# Tuning an antibody Fv against a DUF2283 protein

The target is a DUF2283 domain-containing protein from a marine sediment metagenome.

Target sequence: MIKHVEYDRKANAIYIYFSDKAVAHTKKLDDMRYIDYDSEDAIVGVELLRVNDAVITDNLPNRAEIERALANKGIRAYA

Starting Fv, with heavy chain (HC) and light chain (LC) each numbered sequentially: VH: QVQLVQSGAELKKPGSSVKVSCKASGYTFTDYAMNWVKQAPGQGLEWIGRIRPEDGSTHYNQDFKDKATLTVDKSTNTAYMELSSLRSEDTAVYYCARGTVGALADWGQGTLVTVSS VL: DIQMTQSPSTLSASVGDRVTITCKASENIFRRLSWYQQKPGKAPKLLIYGADILQTGVPSRFSGSGSGTDFTLTISSLQPDDFATYYCGQKRPNSITFGQGTKVEVK

This is the structural model for those sequences.
């Protein structure tokens, strides 16, 4: 479940929080998409960059929930 | 224009507590976490923790989890940090800073807390 | 915990010099690196975020580079206003660490 969405319009970036735990490691999907995990391999959050262009949601955890959160912020998403 | 205005300097005795305020303006207070940073005299920067004003959730640097308590008042756009059981090593300038995705983008002017017997 | 190591600790330079400060992370932080400038008695000021993106209002003589673990702040031609202490910082959710600082002082 998404806990919070931080949209930095100036930096063209979004962070989607799933937990308030510390990040232990990060998986890079590409230069614009990172997934942060805690020490138990649970998702802490997702970092999305260059969101004004378009956000590719393929391979994101909780994809449908993330797509709804992006839509609520007026951000276009593509598969 | 983002502004973070902190409360004035404090002179405290060991064992007491202090509550520092940080009033935010120029942005939507609930959209960004407020961070607190310690700088002891002649030293570098040390992150204390952050609070998310939207839901009041906190995360502390482990070194400060028994020292600092972070709160917010959404009605006044003000963040607070309380330091308890003050000791001489708590003497420092304390900054509030607005967190964005990649940085601490805006900083308060700092509050000097001096702890002396 | 991610440790950030800056070098040098102190740097003596003259106006007009090209200044380079390095920052090394103890593990891969991708491009999650920012640079801050601090003058005595003042709060830190954000210069660069995302390793190489200038904050609004920062002069173009400042530039950042690097990714992964090794990062560099460059001042192409040092000005009198640039004598200050510089900090690198990594920011992940719920984890922020700073380098120990690099003081740039008059030669």

Every structure and outcome described here is a computed prediction, and none is a laboratory measurement.

## Mutant 1: LC Phe30→Tyr

The starting design serves as the template, the running best against which each mutant is judged. Its LC Phe30, in CDR-L1, rests against target Thr26, Lys28 and Tyr34. With tyrosine there, the design ranks worse and the template stays.

The ring keeps its neighbours and adds a hydrogen bond to the Thr26 backbone, while HC His59 loses touch with target Lys21. The new bond may not repay the cost of taking a hydroxyl out of water.

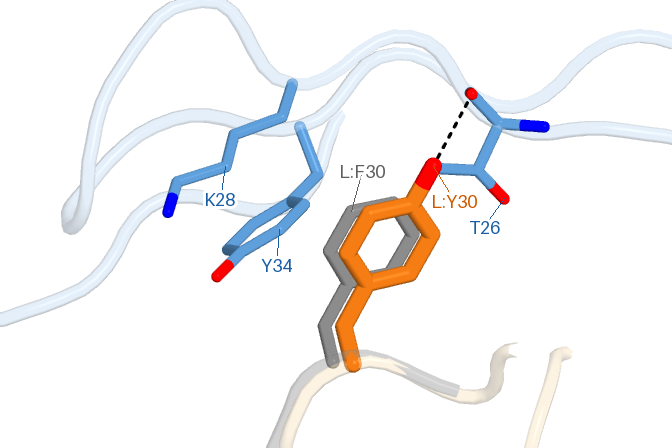
LC Phe30→Tyr beside target Thr26, Lys28 and Tyr34, with the old side chain gray, the new one orange and the target blue. Here and below, any dashes link polar atoms that lie close in one sampled model; the text goes by what most predictions agree on, which may be fewer bonds.

## Mutant 2: HC Glu54→Arg

HC Glu54, in CDR-H2, lies against target His4 and hydrogen-bonds to it. Reversing its charge leaves predicted affinity about level, and the mutation is not kept. Arginine only grazes His4, which suggests that the original bond contributes little.

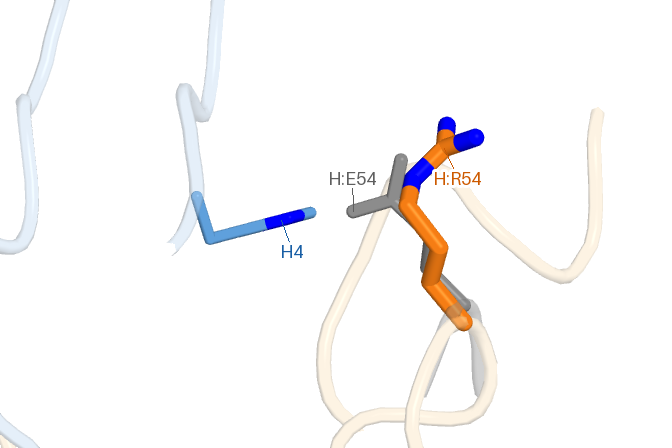
HC Glu54→Arg next to target His4.

## Mutant 3: LC Phe30→Arg

Arginine replaces the ring that meets target Thr26, Lys28 and Tyr34. Predicted affinity falls sharply, and the template is unchanged.

The mutant cannot be placed reliably on the target, so its contacts are unknown. A positive charge near target Lys28 and the loss of a nonpolar surface are both plausible causes.

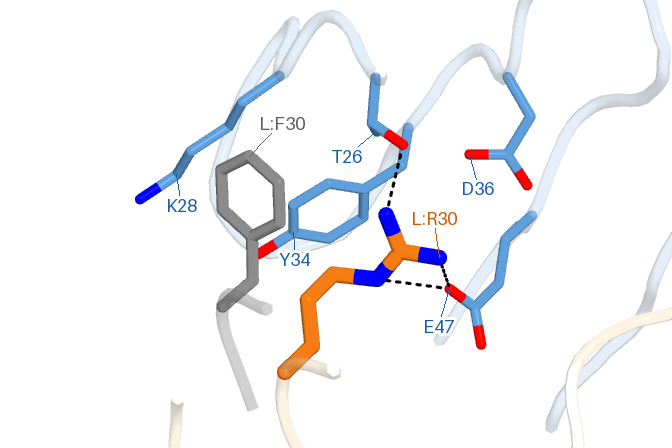
LC Phe30→Arg with target Thr26, Lys28, Tyr34, Asp36 and Glu47.

## Mutant 4: HC Val101→Asn, LC Arg32→Tyr, LC Pro93→Trp

HC Val101, in CDR-H3, nestles among target Glu6, Asp8, Ala13, Ile14 and Glu47. LC Arg32 forms salt bridges with target Asp36 and Glu47 and a hydrogen bond with Thr26. LC Pro93, in CDR-L3, sits against target Tyr15, Tyr17 and Val23. Changing all three is expected to hurt badly, and none is retained.

No dependable binding arrangement emerges. The mutations make a nonpolar contact polar, remove a paired charge and add considerable bulk, but their effects cannot be separated.

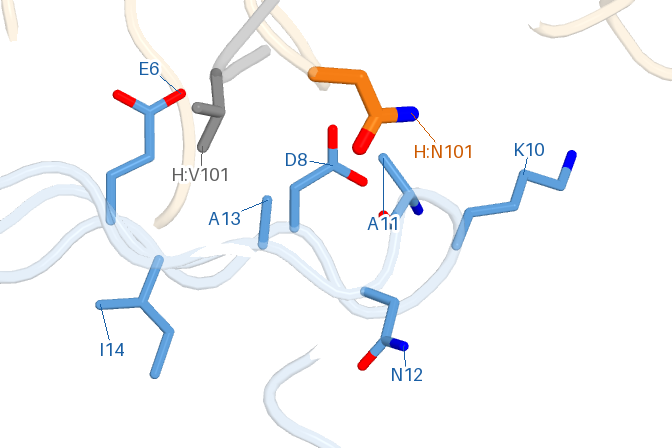
HC Val101→Asn, laid onto the template's pose, among target Glu6, Asp8, Ala13 and Ile14.

## Mutant 5: LC Ile53→Asn

LC Ile53, in CDR-L2, has no persistent contact with the target. The predicted effect of asparagine is positive, and this mutant becomes the template.

Asparagine makes no lasting contact either, so the interface does not explain the gain. A polar side chain may simply suit this spot on the antibody better.

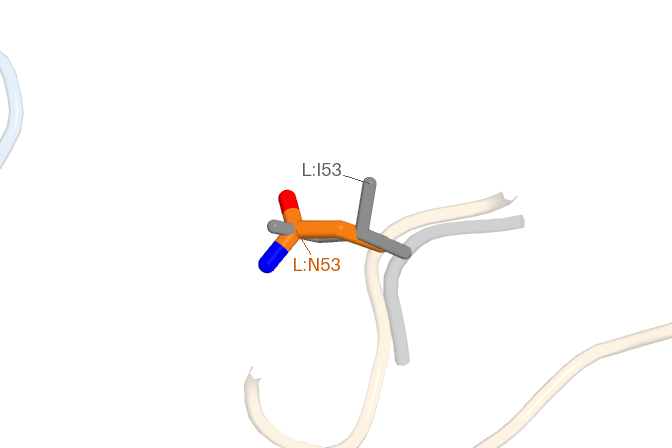
LC Ile53→Asn, with no target residue near enough to draw.

## Mutant 6: HC Arg52→Glu

HC Arg52, in CDR-H2, leans on target His4 and forms a salt bridge with Asp20. The glutamate mutant ranks far worse and is dropped.

Glutamate still touches His4, but the salt bridge is gone. HC Tyr32 also loses contact with target Glu6, and HC Glu54 no longer lies against His4. A short, acidic side chain probably fits poorly near the target's own acids, Glu6 and Asp20.

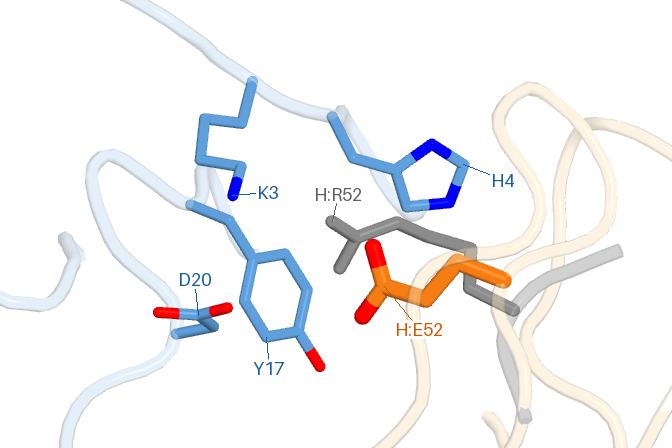
HC Arg52→Glu with target Lys3, His4, Tyr17 and Asp20.

## Mutant 7: HC Arg52→Trp

The same arginine, with its contacts to target His4 and Asp20, now gives way to tryptophan. Predicted affinity rises, making this the new template.

The indole spreads across His4, Glu6 and Tyr17 on the target's strands. HC Ser57 gains a hydrogen bond to His4 and LC Lys91 a salt bridge to Glu6, although HC Glu54 lies less closely against His4. Broad aromatic coverage, with these accompanying bonds, appears to outweigh the lost salt bridge to Asp20.

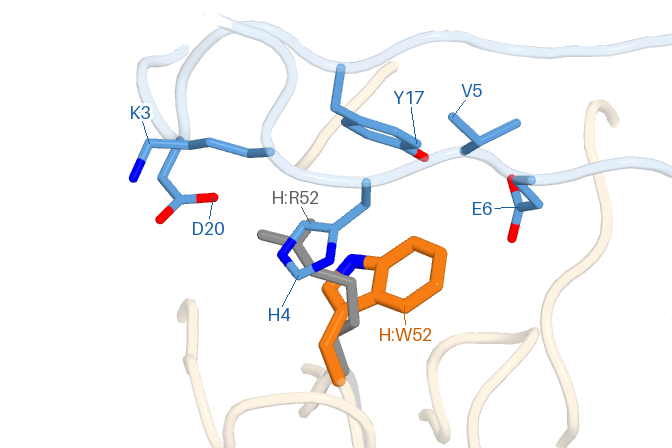
HC Arg52→Trp with target His4, Glu6, Tyr17 and Asp20.

## Mutant 8: HC Ser57→Asp, LC Phe30→Tyr, LC Arg32→His

HC Ser57 hydrogen-bonds to target His4, LC Phe30 covers Thr26, Lys28 and Tyr34, and LC Arg32 engages Thr26, Asp36 and Glu47. Together the mutations have a negative predicted effect, so the template stands.

HC Asp57 pairs with target Lys3 but comes close to the like charge of Asp20. LC Tyr30 misses Lys28, and LC His32 hydrogen-bonds to Glu47 without reproducing the salt bridges. Tyrosine was unfavorable alone in mutant 1, but any of the three could contribute here.

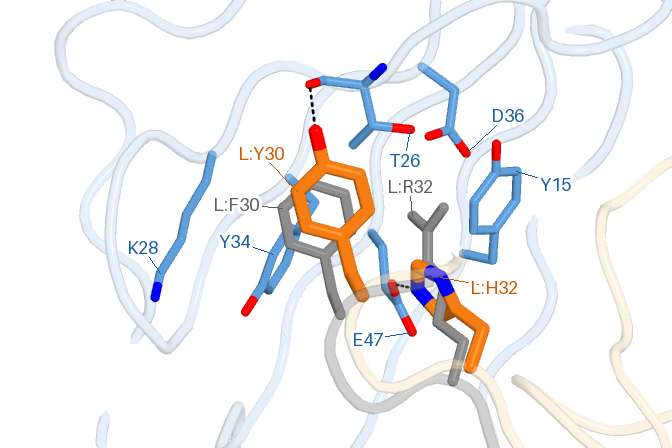
LC Arg32→His and LC Phe30→Tyr with target Thr26, Tyr34, Asp36 and Glu47.

## Mutant 9: HC Tyr32→Arg, HC Asp55→Glu, LC Phe30→Val

HC Tyr32, in CDR-H1, contacts target Glu6 and Tyr7 and hydrogen-bonds to the Tyr7 backbone. HC Asp55 just brushes target His4, while LC Phe30 spans Thr26, Lys28 and Tyr34. This combination ranks much worse and is set aside.

HC Arg32 keeps only the backbone bond, and LC Val30 reaches only Tyr34. HC Glu55 bonds to His4, but HC Glu54 and Ser57 stop doing so, and HC Thr100 loses its bond to target Asp8. The diffuse losses point to no single mutation.

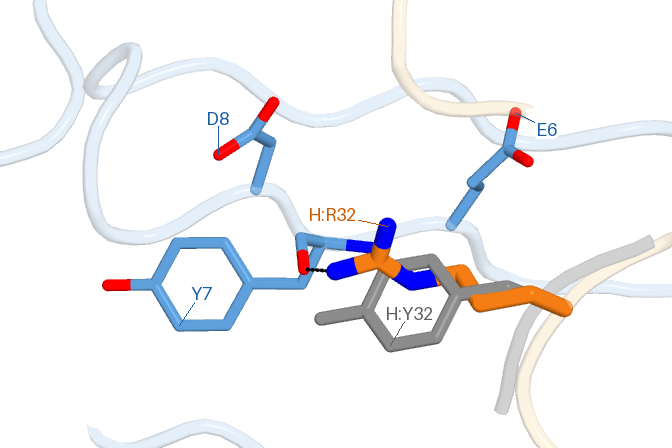
HC Tyr32→Arg beside target Glu6, Tyr7 and Asp8.

## Mutant 10: HC Arg50→Leu

HC Arg50, in CDR-H2, forms a salt bridge with Asp20 in a target loop. Leucine is expected to make little difference, and the template keeps arginine.

Leucine has no stable partner on the target. HC His59 settles against Asp20, and HC Glu54 loses its bond to His4. The salt bridge seems dispensable, perhaps because water competes well for these charges.

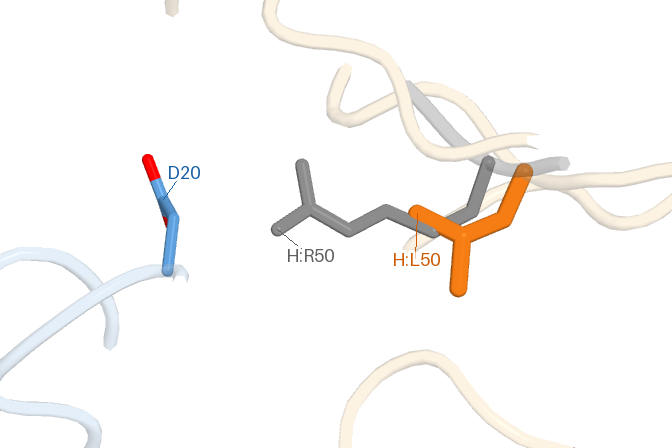
HC Arg50→Leu near target Asp20.

## Mutant 11: HC Tyr32→Arg

This mutation from mutant 9 now appears alone, replacing the ring that meets target Glu6 and Tyr7. The predicted effect is neutral, and it is not adopted.

Arginine preserves the bond to the Tyr7 backbone, though the ring contacts vanish and HC Val101 loses touch with target Asp8. The steep fall in mutant 9 therefore seems to require at least one of the other two mutations.

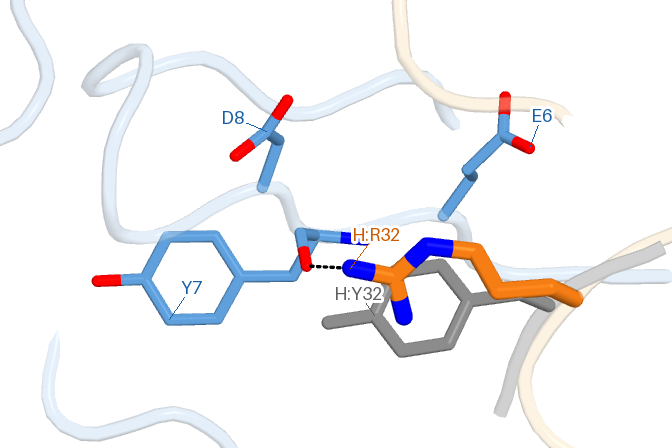
HC Tyr32→Arg on its own, with target Glu6, Tyr7 and Asp8.

## Mutant 12: LC Phe30→Ile, LC Gln55→Glu, LC Arg92→Gly

LC Phe30 lies against target Thr26, Lys28 and Tyr34. LC Gln55, in CDR-L2, has no regular target partner, and LC Arg92 touches target Val23 and bonds to its backbone. The set is expected to help, and all three enter the template.

LC Ile30 retains Thr26 and Tyr34, LC Glu55 forms a salt bridge with target Lys10, and LC Gly92 gives up Val23. Nearby, LC Asn94 gains a bond to the target Ser19 backbone and a contact with Asp20, while LC Arg32 loses its bond to Thr26. The new charge pair is an attractive explanation, as is a more flexible CDR-L3, but neither is isolated.

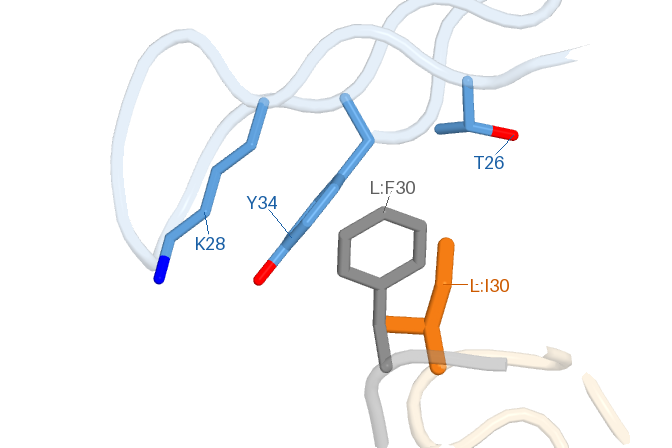
LC Phe30→Ile with target Thr26, Lys28 and Tyr34.

## Mutant 13: HC Trp52→Gln

HC Trp52 covers target His4, Glu6 and Tyr17. With glutamine, predicted affinity drops steeply, so tryptophan stays.

Glutamine touches and hydrogen-bonds to His4 but reaches neither Glu6 nor Tyr17. HC Ser57 loses its bond to His4, and HC Val101 parts from Glu6. New hydrogen bonds from HC Asp31 and His59 apparently cannot replace the ring's broad surface.

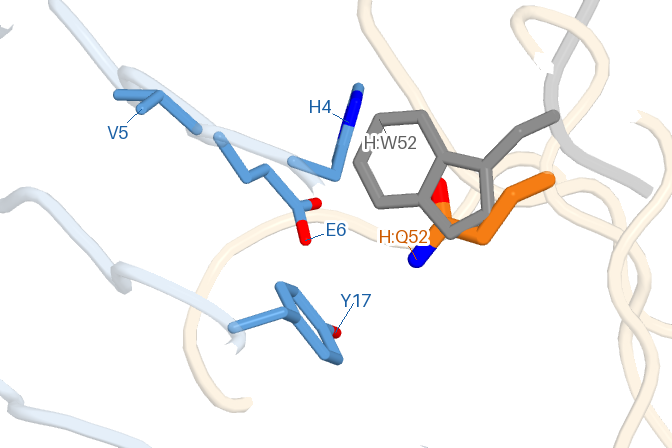
HC Trp52→Gln with target His4, Val5, Glu6 and Tyr17.

## Mutant 14: HC His59→Lys

HC His59, in CDR-H2, rests against target Asp20. The lysine mutant ranks about level with the template and does not replace it.

Lysine bonds to the Asp20 backbone, while HC Arg50 loses its salt bridge to that residue. As in mutant 10, polar contacts around Asp20 seem to be exchangeable at little cost.

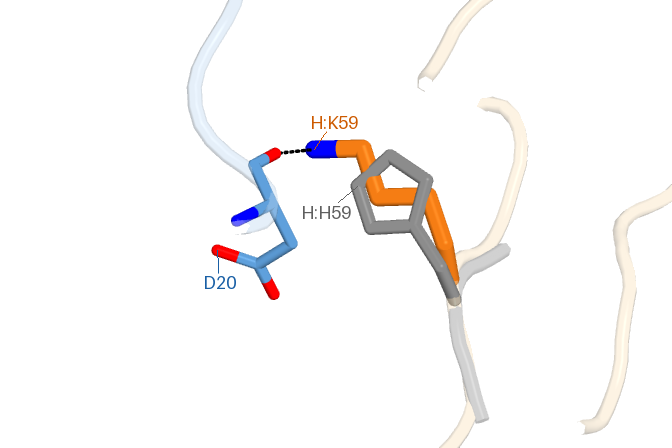
HC His59→Lys next to target Asp20.

## Mutant 15: LC Pro93→Ile

In the current template, LC Pro93 fits against target Tyr15, Tyr17, Val23 and Val44. The predicted effect of isoleucine is strongly negative, and proline remains.

Isoleucine touches the same residues, but its neighbours shift. LC Asn94 exchanges target Ser19 and Asp20 for Ala22, LC Lys91 bonds to Tyr17, and HC Glu54 loses its bond to His4. The bulkier, branched side chain may crowd the site and push CDR-L3 out of place.

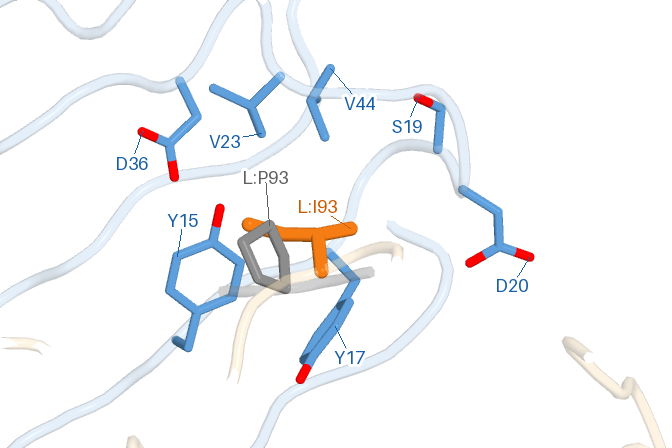
LC Pro93→Ile among target Tyr15, Tyr17, Val23 and Val44.

## Mutant 16: HC Val101→Ile

HC Val101 now contacts target Glu6, Asp8, Ala13, Ile14 and Tyr15. Adding one carbon leaves predicted affinity essentially unchanged, and valine is retained.

Isoleucine keeps those contacts and bonds to Asp8 through its backbone. Meanwhile, HC Thr100 loses its bond to Asp8 and LC Lys91 its salt bridge to Glu6. The site seems to accept either branched side chain, with gains and losses offsetting each other.

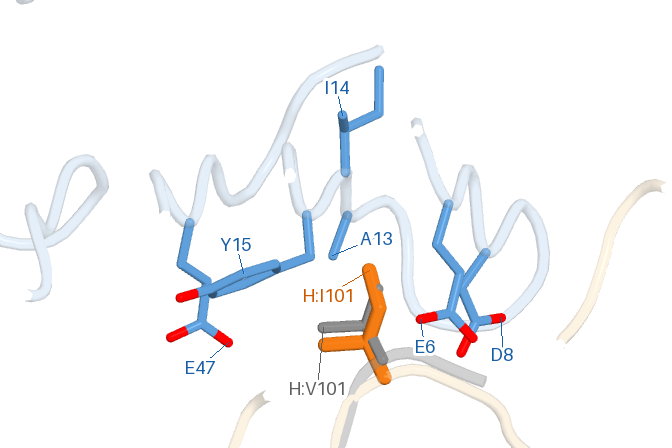
HC Val101→Ile among target Glu6, Asp8, Ala13, Ile14 and Tyr15.

## Mutant 17: LC Pro93→Gly

Glycine removes the proline ring that meets target Tyr15, Tyr17, Val23 and Val44. The design ranks much the same, and the template holds.

Glycine only skims Tyr15, Tyr17, Val23 and Asp36, and HC Thr100 loses its bond to target Asp8. Taken with mutant 15, this suggests that staying small matters more here than filling the site or keeping proline's rigidity.

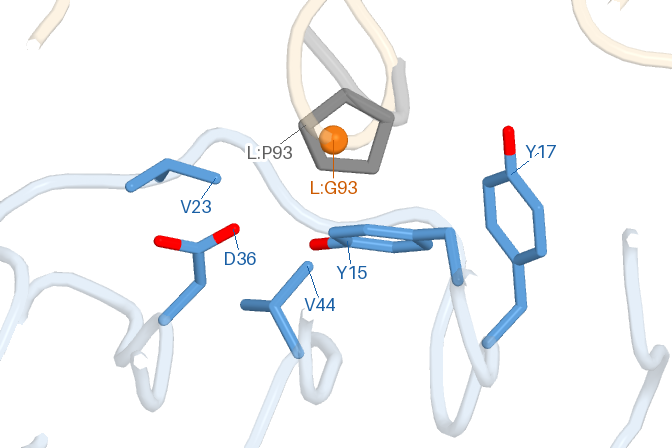
LC Pro93→Gly with target Tyr15, Tyr17, Val23, Asp36 and Val44.

## Mutant 18: HC Trp52→Arg

The original arginine returns in place of the indole lying over target His4, Glu6 and Tyr17. The reversion is expected to hurt greatly and is discarded.

Arginine touches His4 and restores the Asp20 salt bridge, but leaves Glu6 and Tyr17. The bonds from HC Ser57 to His4 and from LC Lys91 to Glu6 disappear, mirroring mutant 7. Despite some new contacts elsewhere, aromatic coverage again appears more valuable than the charge pair.

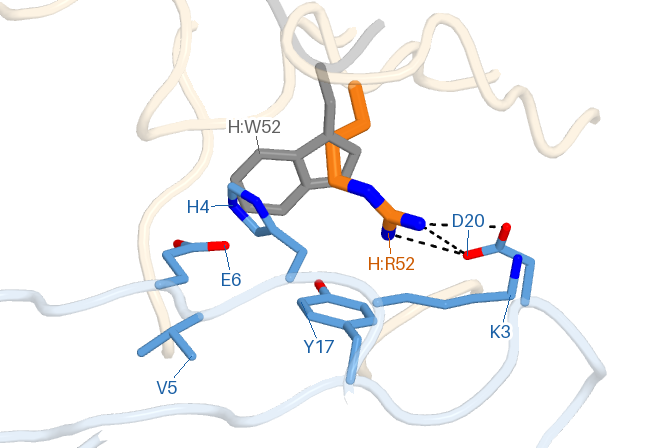
HC Trp52→Arg with target His4, Glu6, Tyr17 and Asp20.

## The final design

The best design overall is mutant 12, which carries HC Arg52→Trp and LC Phe30→Ile, Ile53→Asn, Gln55→Glu and Arg92→Gly. It ranks far better than the start, and its interface is predicted with confidence.

Final sequence: VH: QVQLVQSGAELKKPGSSVKVSCKASGYTFTDYAMNWVKQAPGQGLEWIGRIWPEDGSTHYNQDFKDKATLTVDKSTNTAYMELSSLRSEDTAVYYCARGTVGALADWGQGTLVTVSS VL: DIQMTQSPSTLSASVGDRVTITCKASENIIRRLSWYQQKPGKAPKLLIYGADNLETGVPSRFSGSGSGTDFTLTISSLQPDDFATYYCGQKGPNSITFGQGTKVEVK

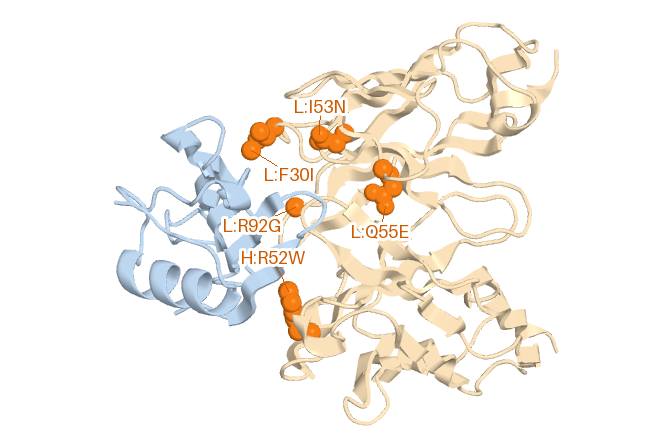
The whole final complex, with the target pale blue, the binder pale orange and the side chains that differ from the start as orange spheres.

## What the target wants from a binder

The predictions most clearly favor tryptophan at HC 52, spanning target His4, Glu6 and Tyr17; arginine, glutamine and glutamate all fare worse. They also favor a branched nonpolar residue, valine or isoleucine, at HC 101 against Ala13 and Ile14. LC 93, facing Tyr15 and Tyr17, does best with a compact proline or glycine. At LC 30, phenylalanine or isoleucine covers Thr26 and Tyr34, though isoleucine was tried only in combination.

The favored design matches charges too: LC Arg32 with target Asp36 and Glu47, LC Lys91 with Glu6, and LC Glu55 with Lys10. None of these pairs was tested in isolation. Asparagine at LC 53 is favored without any lasting target contact, while HC 32, 50, 54 and 59 each tolerate the single substitution tried.

The predictions argue against an acid or a smaller polar residue at HC 52, tyrosine or arginine at LC 30, and extra bulk at LC 93. They give little reason to pursue salt bridges with target Asp20, least of all at the expense of the tryptophan.